Researcher: The target is a viral minor capsid protein, and the binder is a 71-residue minibinder.

Target sequence: MIQEYIKDKLETKFNDLEWSVDYKTSDGNYGAVYYDGGDMPDRNDLKGRHVNYQVVIQHEDFERAERIAFGVFDIIHGIIGIRTYHYDAPLFVQYIYAETEPMRIGVINDRMLYTINFNALVYKDYC

Starting binder: SLPIPVELPDGRVRLFTARQLRSLMRRILGDEYPPELDAGGEDADSEEARRRVLRSFQRMVREHATWPASQ

Where does the binder sit?

Modeller: Mostly across the target's strands, where polar Asp36, Asn52 and Gln54 lie alongside nonpolar Met103, Ile105, Val107 and Ile108. The structures and binding effects, however plausible, are computed rather than measured.

Researcher: What happens with binder mutations R27V and F57Y?

Modeller: The predicted effect is strongly negative. Binder Arg27 originally lies against target Tyr34, forms a salt bridge with Asp36 and hydrogen-bonds to Gln54, while binder Phe57 touches target Ile105. The mutant cannot be placed reliably, and neither mutation can be blamed alone.

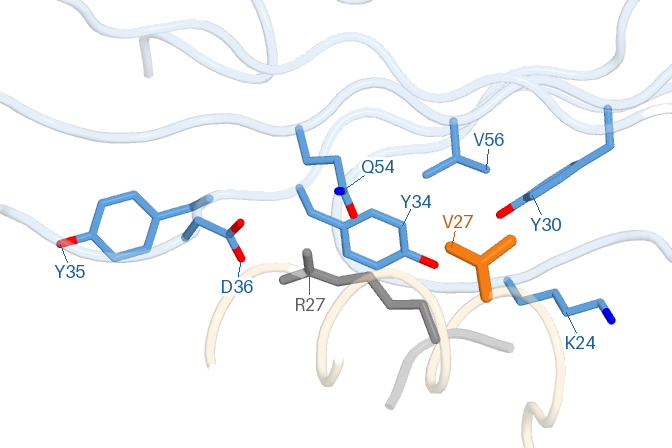
R27V, with the old side chain gray, the new one orange, and target residues including Tyr34, Asp36 and Gln54 blue. Only one of the repeated predictions is pictured each time, with dashes for its possible hydrogen bonds; the discussion ignores those that don't recur across predictions.

Researcher: And F16Y with W67H?

Modeller: That pair underperforms badly in silico. Beforehand, binder Phe16 rests on target Met103, and binder Trp67 on target Arg104, Gly106 and Met112. No dependable arrangement emerges to show what the replacements do.

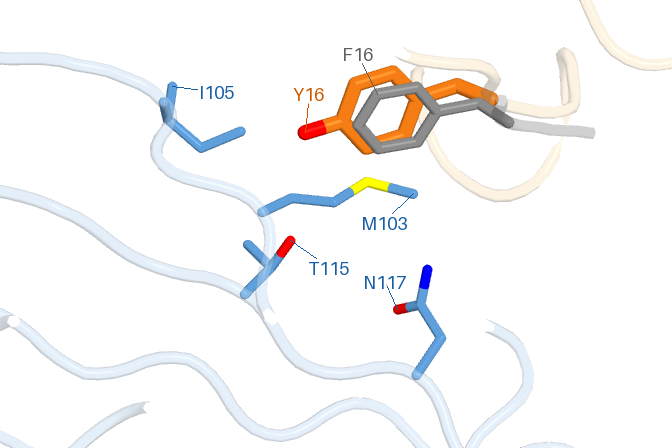
F16Y beside target Met103, Ile105, Thr115 and Asn117.

Researcher: What about Q20G?

Modeller: It comes out behind in the prediction, with its placement uncertain. Binder Gln20 hydrogen-bonds to target Glu99, touches Asn117 and has a backbone hydrogen bond with Gln54. Glycine removes the side chain and may also loosen the first helix.

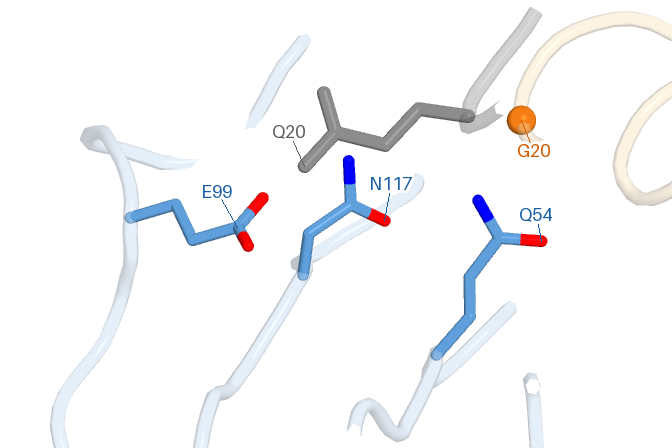
Q20G near target Gln54, Glu99 and Asn117.

Researcher: How does R14K fare?

Modeller: By the model, it is less likely to bind. Arg14, on the binder's second strand, pairs with target Glu101, hydrogen-bonds to the Pro102 backbone and touches Met103. Lysine yields no trustworthy complex, so positive charge alone seems insufficient here.

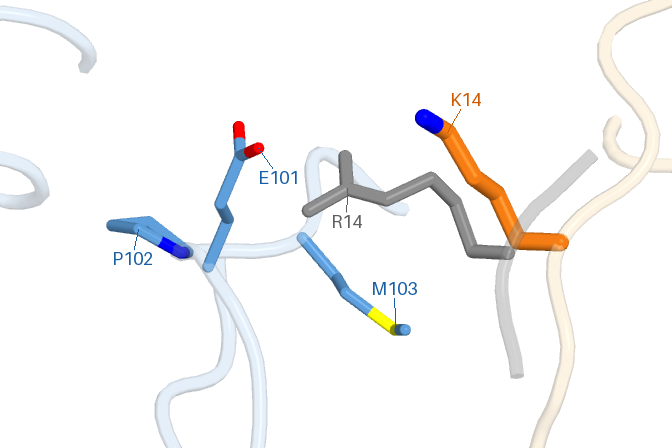
R14K beside target Glu101, Pro102 and Met103.

Researcher: And L8Q with R14M?

Modeller: This mutant comes out far ahead in the prediction and becomes the best design so far. On the binder's first strand, Leu8 only grazes the target, whereas Gln8 hydrogen-bonds to the backbone of target Arg104. Binder Met14 gives up arginine's polar bonds but lies against target Glu101 and Met103, and binder Asp10 loses its salt bridge. The new hydrogen bond may anchor the strand, though the two contributions are not separated.

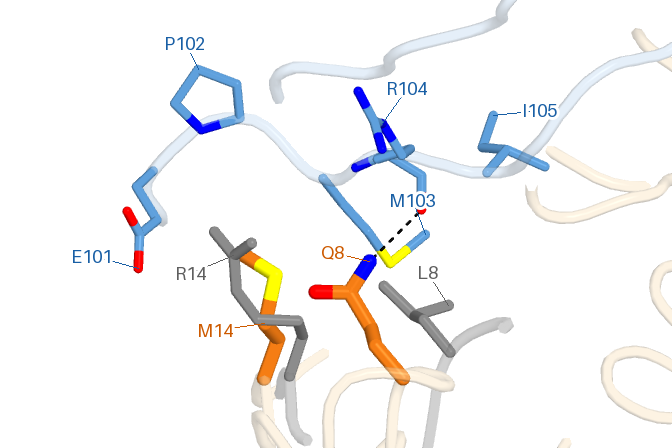
R14M and L8Q along target Glu101 through Ile105.

Researcher: What does S56A do?

Modeller: The prediction is essentially unchanged, so serine stays. Neither residue makes lasting contact with the target from this spot on the second helix.

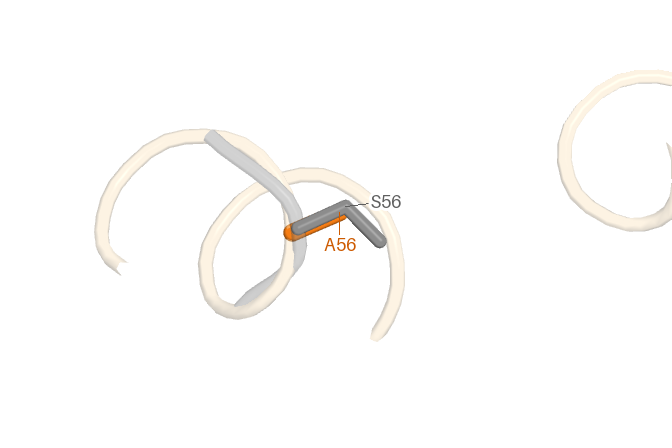
S56A, with no target residue close enough to draw.

Researcher: And L15S with R27E?

Modeller: The predicted effect is severely negative, leaving no credible placement. Binder Leu15 merely brushes target Thr100, but binder Arg27 pairs with target Asp36 and now also bonds to the Tyr35 backbone. Glutamate could repel that aspartate, although L15S may contribute.

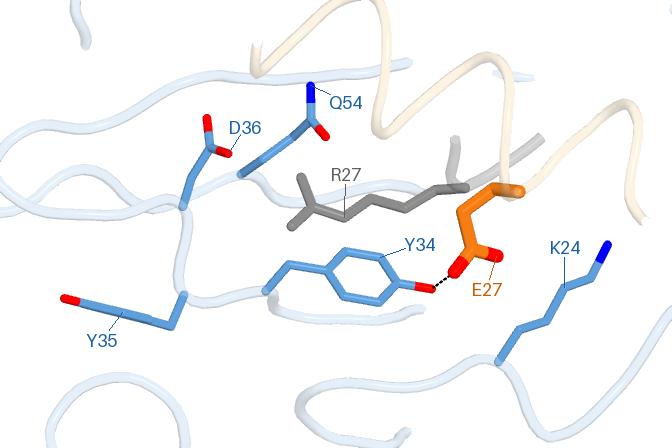
R27E near target Tyr34, Tyr35, Asp36 and Gln54.

Researcher: What about L15D with R19A?

Modeller: It underperforms in silico. Binder Asp15 stays as peripheral as leucine. Binder Arg19 bonds to target Asp36 and Asn52, whereas alanine makes no lasting contact. Losing that reach from the first helix is a plausible, unisolated cause.

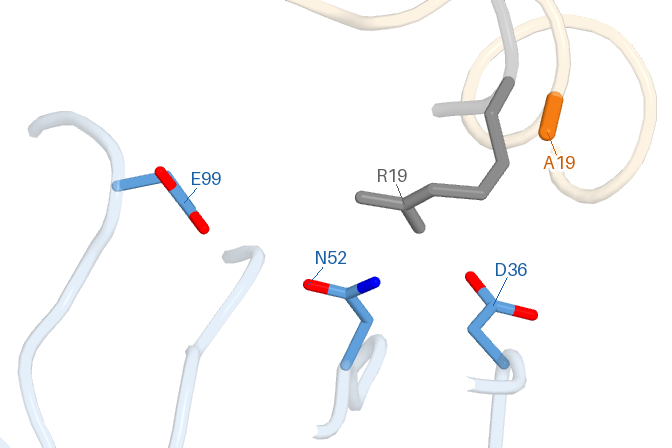
R19A near target Asp36, Asn52 and Glu99.

Researcher: How about A65D with P68W, in the binder's tail loop?

Modeller: The mutant falls behind in the prediction. Binder Ala65 touches target Gly106 and Ile108; aspartate instead makes a backbone hydrogen bond with target Val107, while binder Thr66 loses its own. Binder Pro68 nestles against target Phe62, Val107 and Met112, contacts tryptophan fails to keep. Charge or bulk may unsettle the loop.

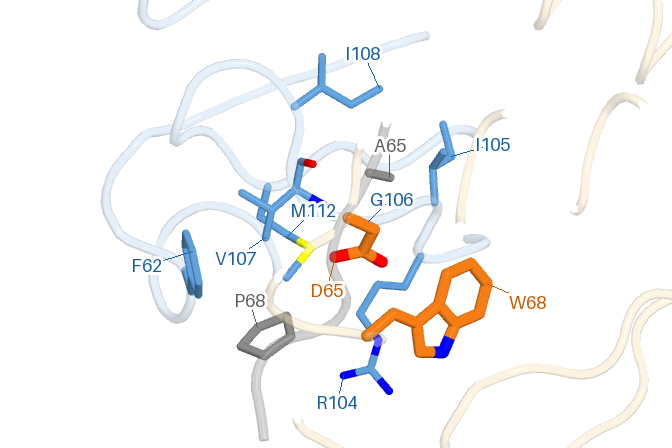
A65D and P68W around target Phe62, Val107, Ile108 and Met112.

Researcher: And S23N with A65F?

Modeller: The predicted effect is positive, and both carry forward. Binder Asn23 keeps serine's hydrogen bond to target Asp36 and adds packing there. Binder Phe65 extends alanine's contacts to target Ile105 and Val107, suggesting that a broad ring suits this nonpolar strand. Either mutation could supply the gain.

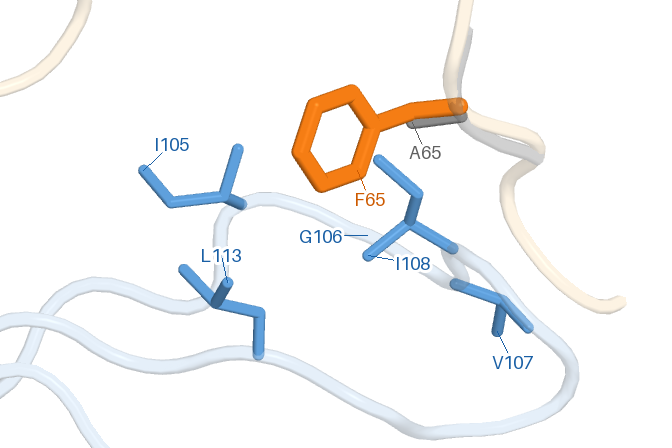
A65F beside target Ile105 through Ile108 and Leu113.

Researcher: What happens with L24V?

Modeller: It is far less likely to bind, by the model. From the binder's first helix, Leu24 reaches target Gln54, Ile105 and Thr115; valine reaches only Thr115. The shorter side chain probably leaves the middle of the interface underfilled.

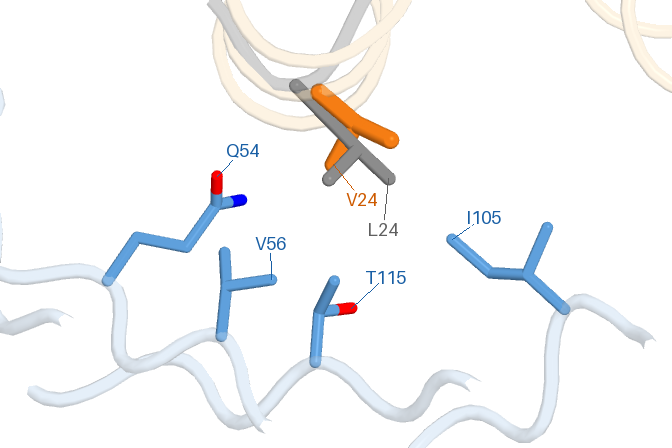
L24V among target Gln54, Val56, Ile105 and Thr115.

Researcher: And F65L?

Modeller: Leucine underperforms in silico. It retains target Ile105, Val107 and Ile108 but loses Gly106. A flat ring may cover the exposed backbone at that glycine better.

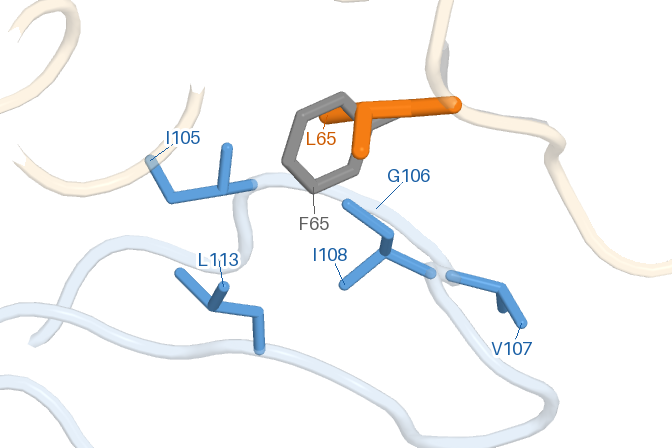
F65L beside target Ile105 through Ile108.

Researcher: What about M14K with R27I?

Modeller: That mutant lands far behind in the prediction, without a reliable binding geometry. Binder Met14 previously touches target Met103, and isoleucine cannot reproduce binder Arg27's polar bonds to target Tyr35, Asp36 and Gln54. Each replacement of that arginine fares badly, though always alongside another mutation.

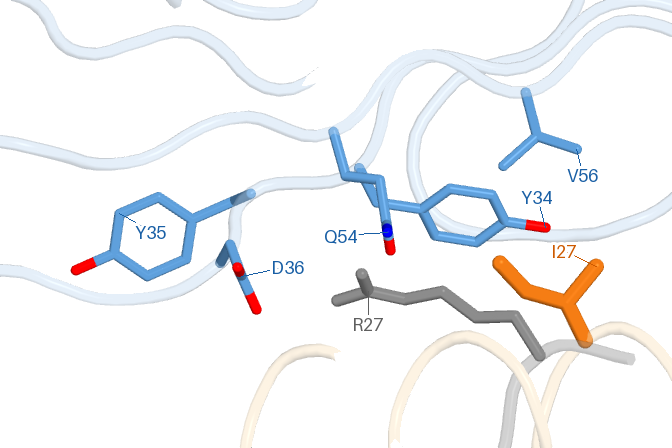
R27I near target Tyr34, Tyr35, Asp36 and Gln54.

Researcher: And F16Q with F65V?

Modeller: The pair comes out about level in the prediction and is not kept. Binder Gln16 retains target Met103 and trades Thr115 contact for a hydrogen bond to Asn117. Binder Val65 keeps the ring's contacts except target Val107.

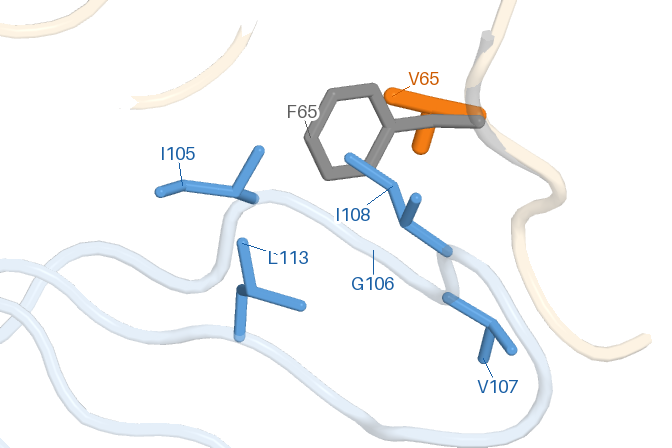
F65V beside target Ile105 through Ile108.

Researcher: What does F16Q do alone?

Modeller: It outperforms the best design so far in silico and is kept. Glutamine again touches target Met103 and gives up Thr115, while its amide bonds to Asn117, which phenylalanine's ring cannot do. That bond plausibly explains the gain, which F65V apparently cancels in the pair.

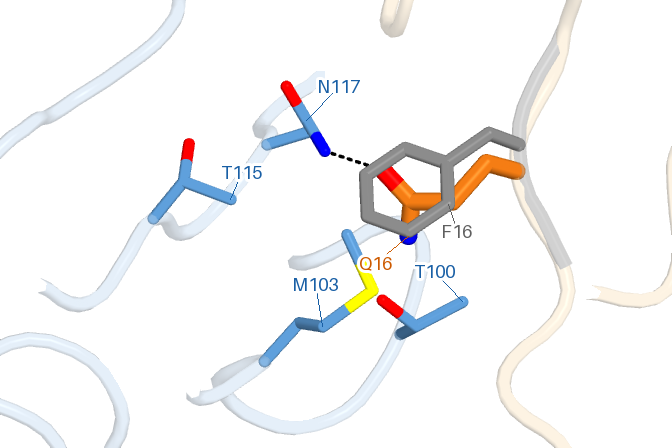
F16Q near target Thr100, Met103, Thr115 and Asn117.

Researcher: How about Q8L with H64N?

Modeller: The predicted effect is sharply negative. Binder Leu8 touches target Met103 but cannot keep glutamine's bond to the Arg104 backbone. Binder position 64, on the second helix, only skims the target either way, while binder Leu24 and Phe57 lose target Ile105. This supports an anchoring role for the glutamine without isolating it.

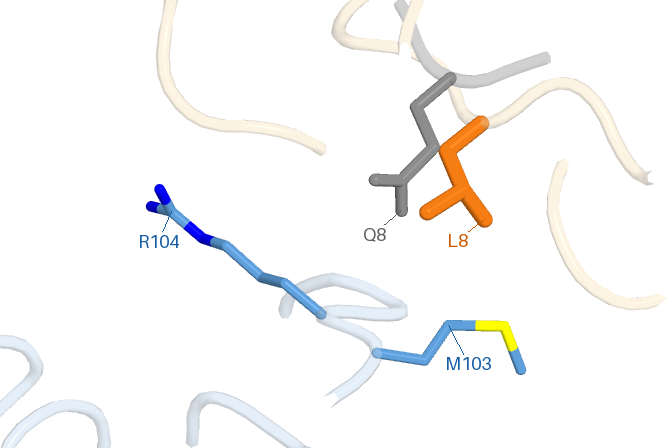
Q8L beside target Met103 and Arg104.

Researcher: And N23R?

Modeller: It is about as likely to bind, by the model, so asparagine stays. Arginine still lies against target Asp36, now bonding to its backbone, while binder Arg19 loses target Asn52. The added charge brings no evident benefit.

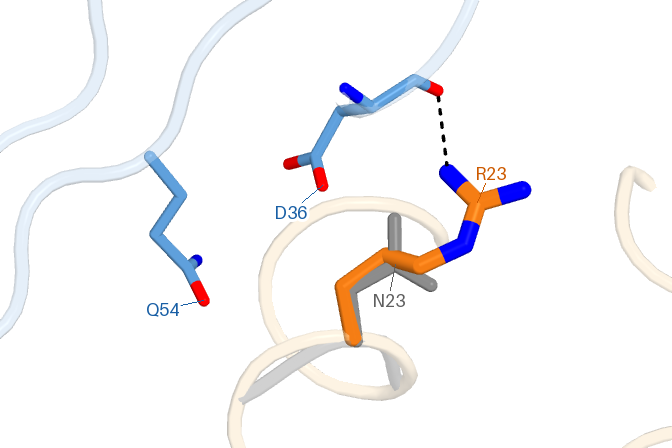
N23R near target Asp36 and Gln54.

Researcher: Which design is best overall?

Modeller: The one carrying L8Q, R14M, F16Q, S23N and A65F. It comes out far ahead of the start in the prediction, with a confidently modelled interface.

Its sequence: SLPIPVEQPDGRVMLQTARQLRNLMRRILGDEYPPELDAGGEDADSEEARRRVLRSFQRMVREHFTWPASQ

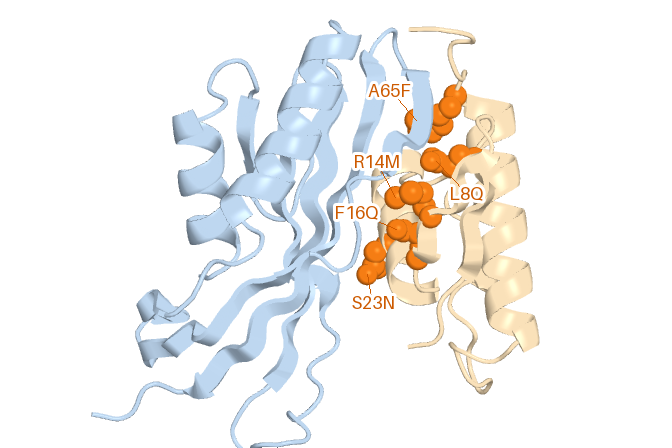
The whole final complex, with the target pale blue, the binder pale orange and side chains differing from the start as orange spheres.

Researcher: What does this target want from a binder?

Modeller: On the binder's first helix, the predictions favor long, positive Arg19 and Arg27 near target Asn52, Asp36 and Gln54, plus glutamine at 20, a hydrogen-bonding residue at 23, and leucine at 24 reaching target Ile105. On the binder's strands, they favor glutamines at 8 and 16, bonding to the target's Arg104 backbone and Asn117, with binder Met14 against target Met103. In the binder's tail, they favor aromatic Phe65 and Trp67 and compact Pro68 along the target strand bearing Ile105 and Val107.

They disfavor glycine at binder position 20, valine at 24, lysine at 14, and leucine or valine replacing the ring at 65. Paired mutations also argue, less directly, against replacing binder Gln8, Arg19, Arg27, Trp67 or Pro68.